# Substitutions in a minibinder against a putative ribosomal-protein-alanine acetyltransferase

The target is a putative ribosomal-protein-alanine acetyltransferase from Rhodobacterales.

Target sequence: MTTPAALAATHALAFTDQRPWSADEFADLMDQFGVAVIGDAHSFILTRTIAGEAEILTLATAPAHQRKGLARNHLKTLLEQRLDRVFLEVAVNNVPAIALYTAAGFQIIGRRRHYYHLTSGEMVDAQVMAWAPKP

Starting binder sequence: MSRRERRDYYEREFERFLEKAKERGLDKLVEQAEKLLERFEEVSEILRHDGKEKRLEEIVENGSEPEVQGFLDYLERKIERLQ

Co-folded model of the target and the binder:
Amino acid sequence: MTTPAALAATHALAFTDQRPWSADEFADLMDQFGVAVIGDAHSFILTRTIAGEAEILTLATAPAHQRKGLARNHLKTLLEQRLDRVFLEVAVNNVPAIALYTAAGFQIIGRRRHYYHLTSGEMVDAQVMAWAPKP
Amino acid sequence: MSRRERRDYYEREFERFLEKAKERGLDKLVEQAEKLLERFEEVSEILRHDGKEKRLEEIVENGSEPEVQGFLDYLERKIERLQ
Repeated sequence: MTTPAALAATHALAFTDQRPWSADEFADLMDQFGVAVIGDAHSFILTRTIAGEAEILTLATAPAHQRKGLARNHLKTLLEQRLDRVFLEVAVNNVPAIALYTAAGFQIIGRRRHYYHLTSGEMVDAQVMAWAPKP
Repeated sequence: MSRRERRDYYEREFERFLEKAKERGLDKLVEQAEKLLERFEEVSEILRHDGKEKRLEEIVENGSEPEVQGFLDYLERKIERLQ
């Protein structure tokens, strides 16, 4: 069973330059309409799906389990669902994540300035990316 | 539509949702929506950047109560992250 605490632990390990999401924050999100987990505590995608559109709220893989294709496989599972569109926000400096999403067919649809407040005090832009099934 | 016209249109759509929620006695949703309406300039930008403008129309016209709740929760989280 994947618990909020287990997800929070992985998130903290995967995102060392941002405020880690707490177990309570994951629990609150997981109680909201349309929120689902794909994967497990080693590697997961947290999504919110409303009216056929899904947002990737976060995608995290514990460092010990990285570079094994887990994130790619979970993303494939998500995109195989009957969705009109999937979108997400990603820090512009997160090159590996952007490459992952681009390879899966996501395209940039927007940019938010100074969206991520890093623990260093630095602010980083977010790219908004979206995917839609082929017509 | 210009950006301003589109914003004004979706603001009125949000107000229409508010009126429908009041008629249905959905007090928590009404309170949540009223807070979001006070910050509609930011809500409008979120909808635009996330490509959700047409989804707002769909939720207003056809959204079930849980879908409306989820949409408001989505907006609220986005607003909180702008802080």

All structures here are predicted, and every binding outcome is computed from them, not measured.

## Helix 5 and the neighboring helix 3

With the starting design as the baseline, R to K at position 77 plus K to R at position 78 is predicted to weaken binding greatly. In the baseline, binder R77 lies against target W21 and L29 and pairs with E25, while binder K78 forms salt bridges with target E55 and E89. The variant cannot be placed reliably on the target. Both charges are preserved, so side-chain length and shape may matter too.

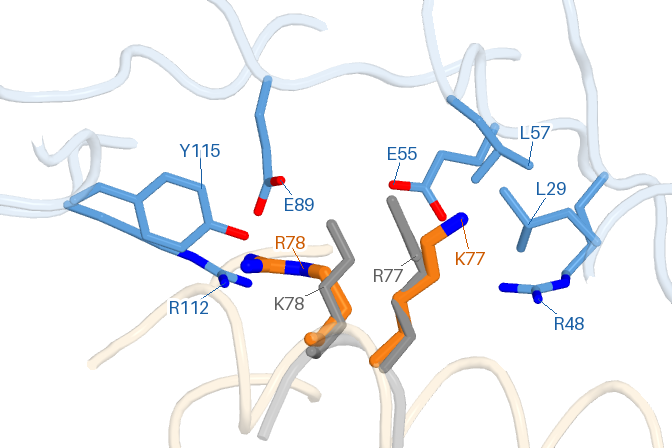
R to K at 77 and K to R at 78, overlaid on the baseline pose near target L29, E55 and E89, with old side chains gray, new ones orange and target residues blue. Here and below, any dashes link polar atoms that lie close in one sampled model; the discussion ignores those that don't recur across predictions.

A variant with H to Y at position 49 and R to Q at position 81 is strongly disfavored by the calculation. Binder H49 rests against target R112, and binder R81 against target Y115. Tyrosine adds bulk, while glutamine gives up charge and reach. Either could explain why no dependable pose emerges.

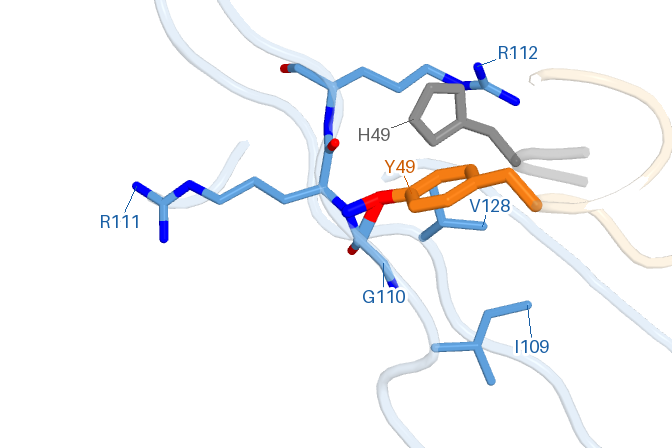
H to Y at 49, beside target I109, R111, R112 and V128.

Combining F to P at position 71 with R to K at position 81 is predicted to impair binding severely. Binder F71 only grazes target I50, but a proline could distort helix 5, which carries much of the interface. Lysine also lacks the flat guanidinium group that may suit target Y115. The variant's placement is uncertain.

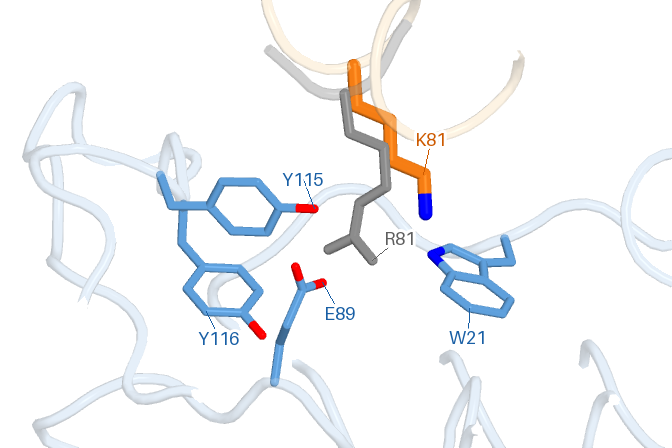
R to K at 81, overlaid on the baseline pose near target E89, Y115 and Y116.

F to W at position 71 with D to E at position 73 is predicted to weaken binding sharply. Both substitutions enlarge a side chain, one at the edge of target I50 and the other against target Q32. Crowding is possible, but without a reliable model of the complex, the contacts cannot explain the result.

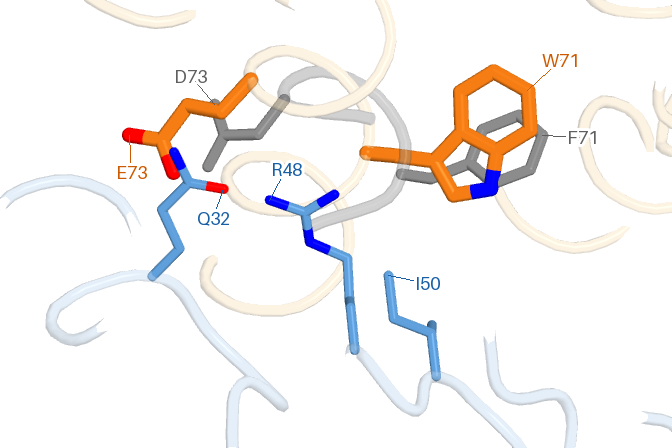
F to W at 71 and D to E at 73, with target Q32, R48 and I50.

The calculation heavily disfavors Y to H at position 74 together with R to Q at position 77. Binder Y74 sits against target R48 and F87, where histidine would offer a smaller, more polar ring. Glutamine at 77 cannot keep the salt bridge to target E25. No convincing pose is found, and the starting design remains the baseline.

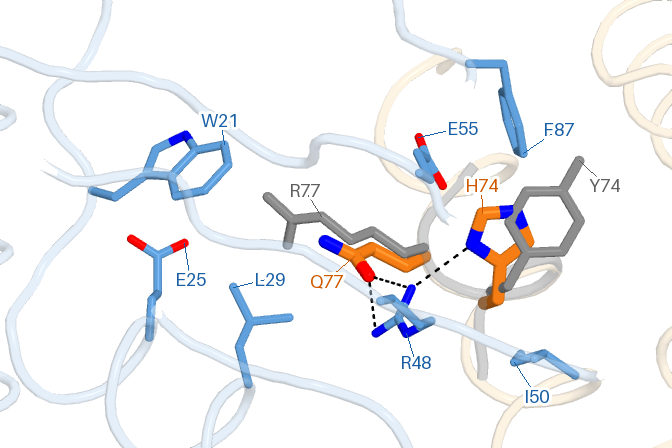
Y to H at 74 and R to Q at 77, among target W21, E25, L29, R48 and F87.

## Positions 49 and 66, and helices 1 and 2

H to N at position 49 with P to E at position 66 is predicted to strengthen binding. Where binder H49 leans on target R112, the smaller N49 just brushes I109, R111, R112 and V128. Binder E66 keeps the contact that proline makes with target F33. Asparagine may fit more easily, or glutamate may suit the early part of helix 5, but the contacts show no clear cause. Both substitutions enter the baseline.

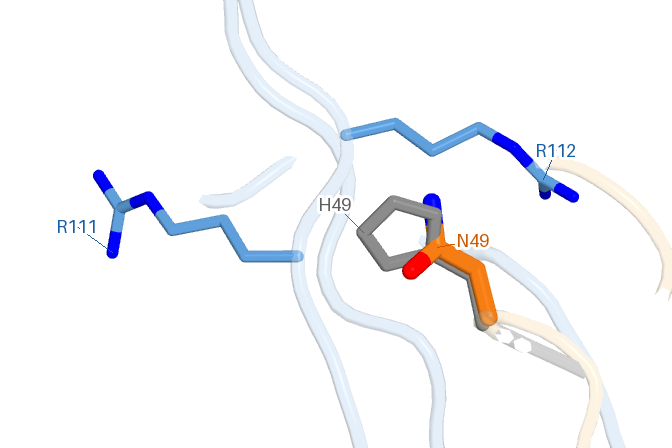
H to N at 49, next to target R111 and R112.

Changing N to K at position 49 and E to D at position 66 is predicted to impair binding greatly. Lysine would bring a positive charge close to target R111 and R112, and aspartate has less chain to lay against target F33. These are inferences, since the variant has no trustworthy pose. The baseline keeps N49 and E66.

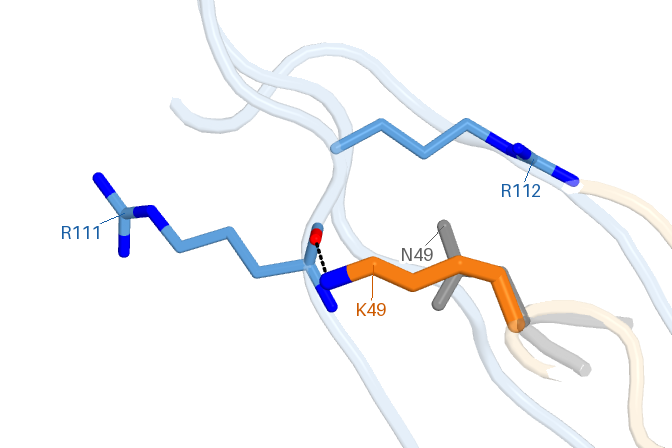
N to K at 49, near target R111 and R112.

E to K at position 15 with Q to R at position 32 is favored by the calculation. These binder positions, in helices 1 and 2, make no lasting target contact before or after. Elsewhere, binder N49 settles against target R112, binder R55 gains side contact with target A51, and binder E58 approaches the like-charged target D84. The benefit appears indirect, perhaps through overall charge or helix arrangement, and cannot be assigned to either substitution. Both are carried into the baseline.

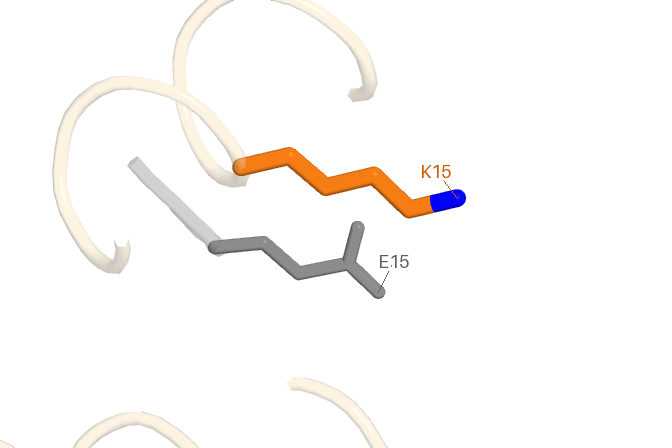
E to K at 15, with no target residue close enough to be drawn.

## Helix 5 along target F33, F87 and Y115

The variant carrying E to T at position 66 and Y to W at position 74 is predicted to weaken binding substantially. Threonine puts a short, branched side chain where glutamate meets target F33. Tryptophan remains aromatic but may be too broad for the site at target R48 and F87. The calculation does not settle on a pose.

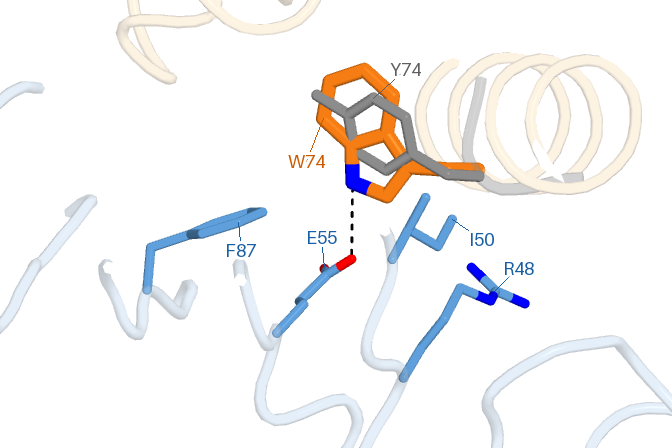
Y to W at 74, with target R48, I50, E55 and F87.

E to P at position 66 plus R to H at position 81 is strongly disfavored by the calculation. In this baseline, binder R81 forms a salt bridge with target E89 as well as resting on Y115, and a short, mostly neutral histidine is unlikely to do both. The variant lacks a reliable pose, but it also restores the starting proline, so position 81 cannot take all the blame.

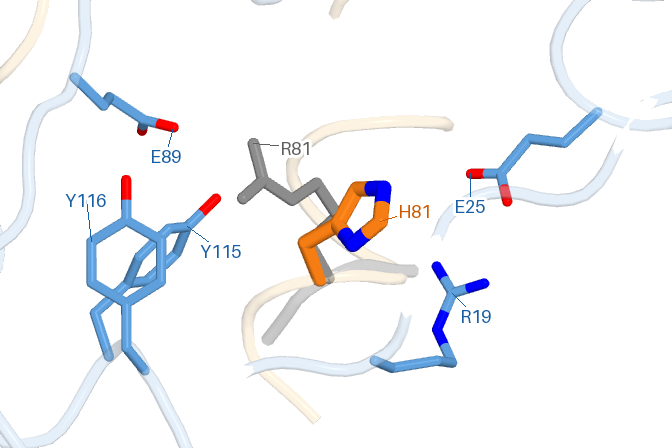
R to H at 81, overlaid on the baseline pose near target E89, Y115 and Y116.

Pairing E to D at position 67 with F to Y at position 71 is predicted to impair binding severely. Binder E67 lies across target F33 and I50, and binder F71 skims I50. Aspartate would draw the charge closer to the backbone and tyrosine would add a hydroxyl, perhaps making a poorer match for this nonpolar patch. The bound arrangement is left unresolved.

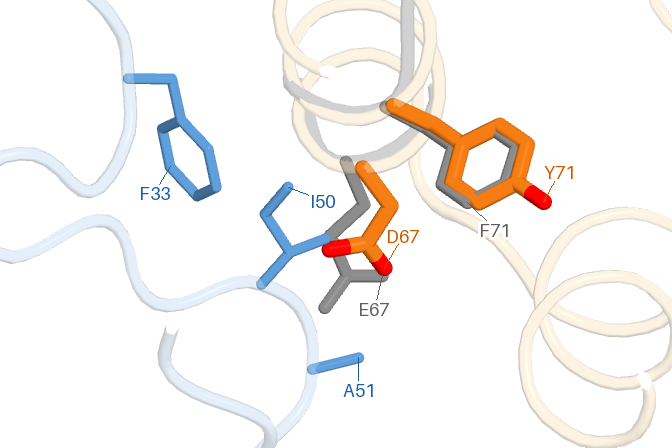
E to D at 67 and F to Y at 71, beside target F33, I50 and A51.

## Helices 3, 4 and 5 at the target's strands and loops

R to W at position 55 with G to A at position 70 is predicted to weaken binding greatly. Binder R55 forms salt bridges with target E53 and D84 and a hydrogen bond to the backbone of A51. W55 loses these, instead touching target I50 and hydrogen bonding to its backbone. Binder A70 presses against target F33 and I50, which glycine only grazes.

Binder N49 also loses its contact with target R112, binder E67 leaves target F33, and binder E58 moves away from target D84. The new nonpolar contacts apparently do not make up for the lost charge pairing, although the added methyl at 70 may itself shift the binder. The baseline is unchanged.

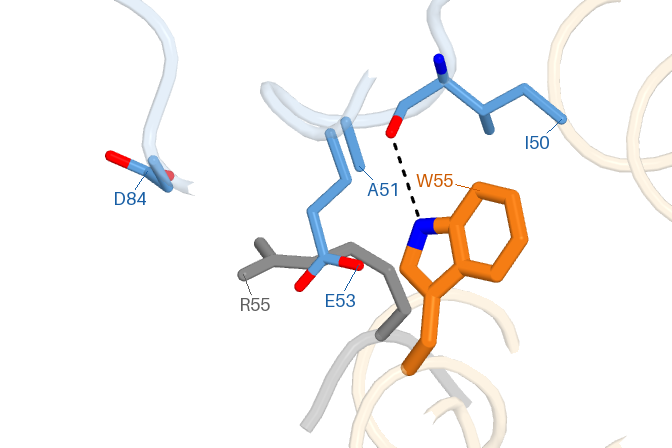
R to W at 55, among target I50, A51, E53 and D84.

The calculation strongly disfavors I to K at position 46 combined with Y to A at position 74. Binder I46 makes only glancing contact with target R112, which lysine could repel. Alanine removes the ring that covers target R48 and F87, plausibly leaving a gap. No credible pose remains.

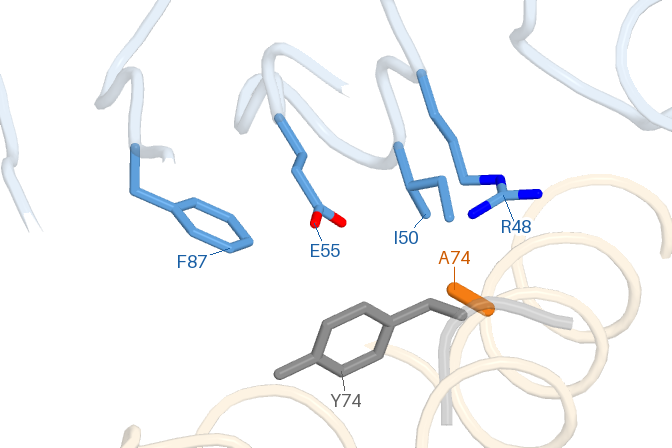
Y to A at 74, with target R48, I50, E55 and F87.

A variant with D to N at position 50 and R to K at position 77 is predicted to impair binding sharply. Binder D50 pairs with target R112, touches F87 and makes a backbone hydrogen bond to R85. Asparagine would relieve its like-charge approach to target E89 but forfeit the salt bridge. As in the earlier variant with K77, the pose is unreliable, though neither tests that lysine alone.

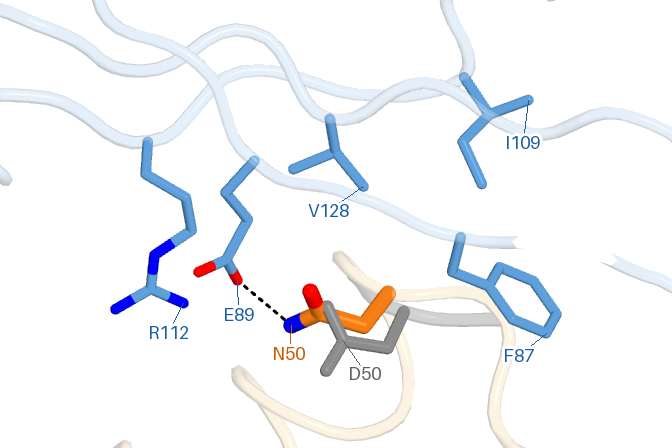
D to N at 50, near target F87, E89 and R112.

D to L at position 73 together with L to E at position 82 is predicted to weaken binding by a large margin. Leucine replaces a polar side chain against target Q32, while glutamate puts a charge where leucine meets the ring of target Y115. Either may be mismatched to its surroundings, and the variant cannot be positioned with confidence.

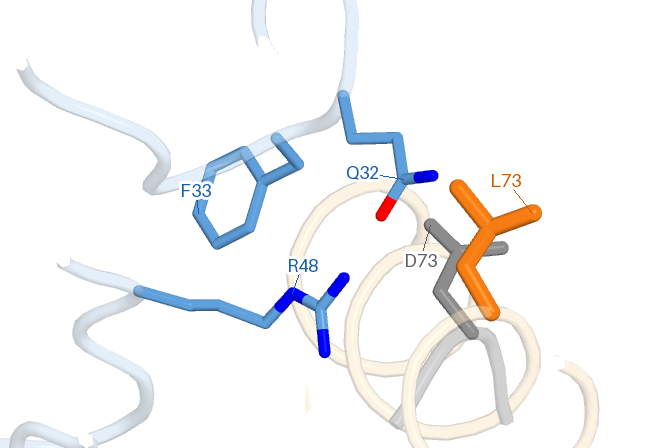
D to L at 73, beside target Q32, F33 and R48.

K to T at position 78 with R to F at position 81 is heavily disfavored by the calculation. Phenylalanine could in principle stack on target Y115, but the pair removes the positive charges facing target E55 and E89. That loss may be why no dependable complex is modelled.

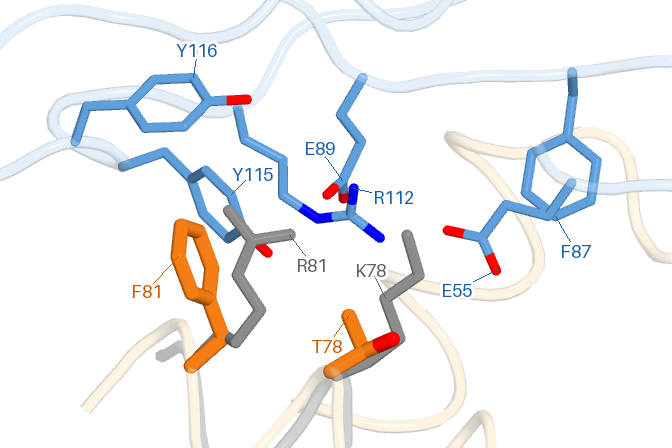
K to T at 78 and R to F at 81, overlaid on the baseline pose near target E55, E89 and Y115.

Substituting K to N at position 52 and E to W at position 67 is predicted to impair binding greatly. Binder K52 pairs with target E53 and lies along F87, roles that a short, neutral asparagine is unlikely to fill. Tryptophan suits the nonpolar character of target F33 and I50 but may be too large. The pose is again uncertain, and the baseline stands.

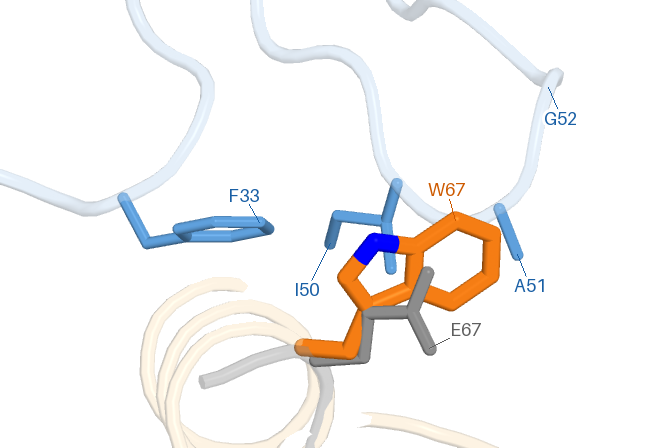
E to W at 67, overlaid on the baseline pose near target F33, I50 and A51.

## What the predictions favor at this target

The best design carries E to K at position 15, Q to R at position 32, H to N at position 49 and P to E at position 66. Its modelled interface is confident, and it is predicted to bind far more strongly than the starting design.

Best binder sequence: MSRRERRDYYEREFKRFLEKAKERGLDKLVERAEKLLERFEEVSEILRNDGKEKRLEEIVENGSEEEVQGFLDYLERKIERLQ

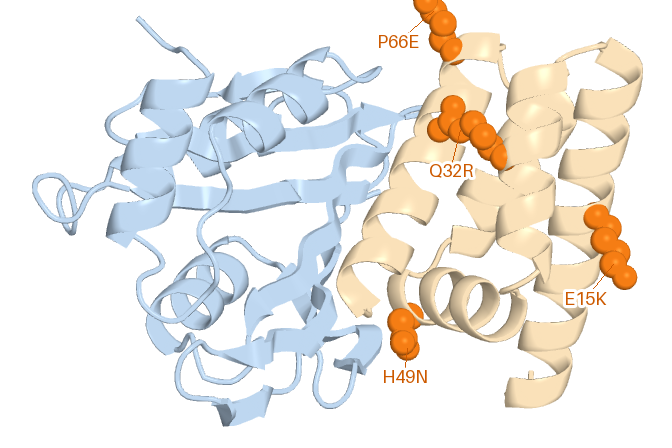
The whole final complex, with the target pale blue, the binder pale orange and side chains that differ from the start as orange spheres.

Because every variant changes a pair of residues, preferences at single positions remain inferences. The predictions favor long, positive side chains facing the target's acidic residues: binder K52 at E53, R55 at E53 and D84, R77 at E25, K78 at E55 and E89, and R81 at E89. They also favor an acidic binder D50 opposite target R112, with a compact, neutral N49 beside it and the backbone of binder D50 and G51 hydrogen bonded to target R85.

Along helix 5, the favored design places tyrosine at 74 against target R48 and F87, glutamates at 66 and 67 over target F33, aspartate at 73 by target Q32, and leucine at 82 on target Y115. It keeps glycine at 70 and phenylalanine at 71 near target I50.

The predictions argue against removing salt bridges, adding positive charge near target R112, placing proline in the middle of helix 5, or introducing bulky rings at the interface. Even conservative substitutions there are disfavored in the pairs tried, whereas the favored changes lie at lightly engaged positions or away from the target.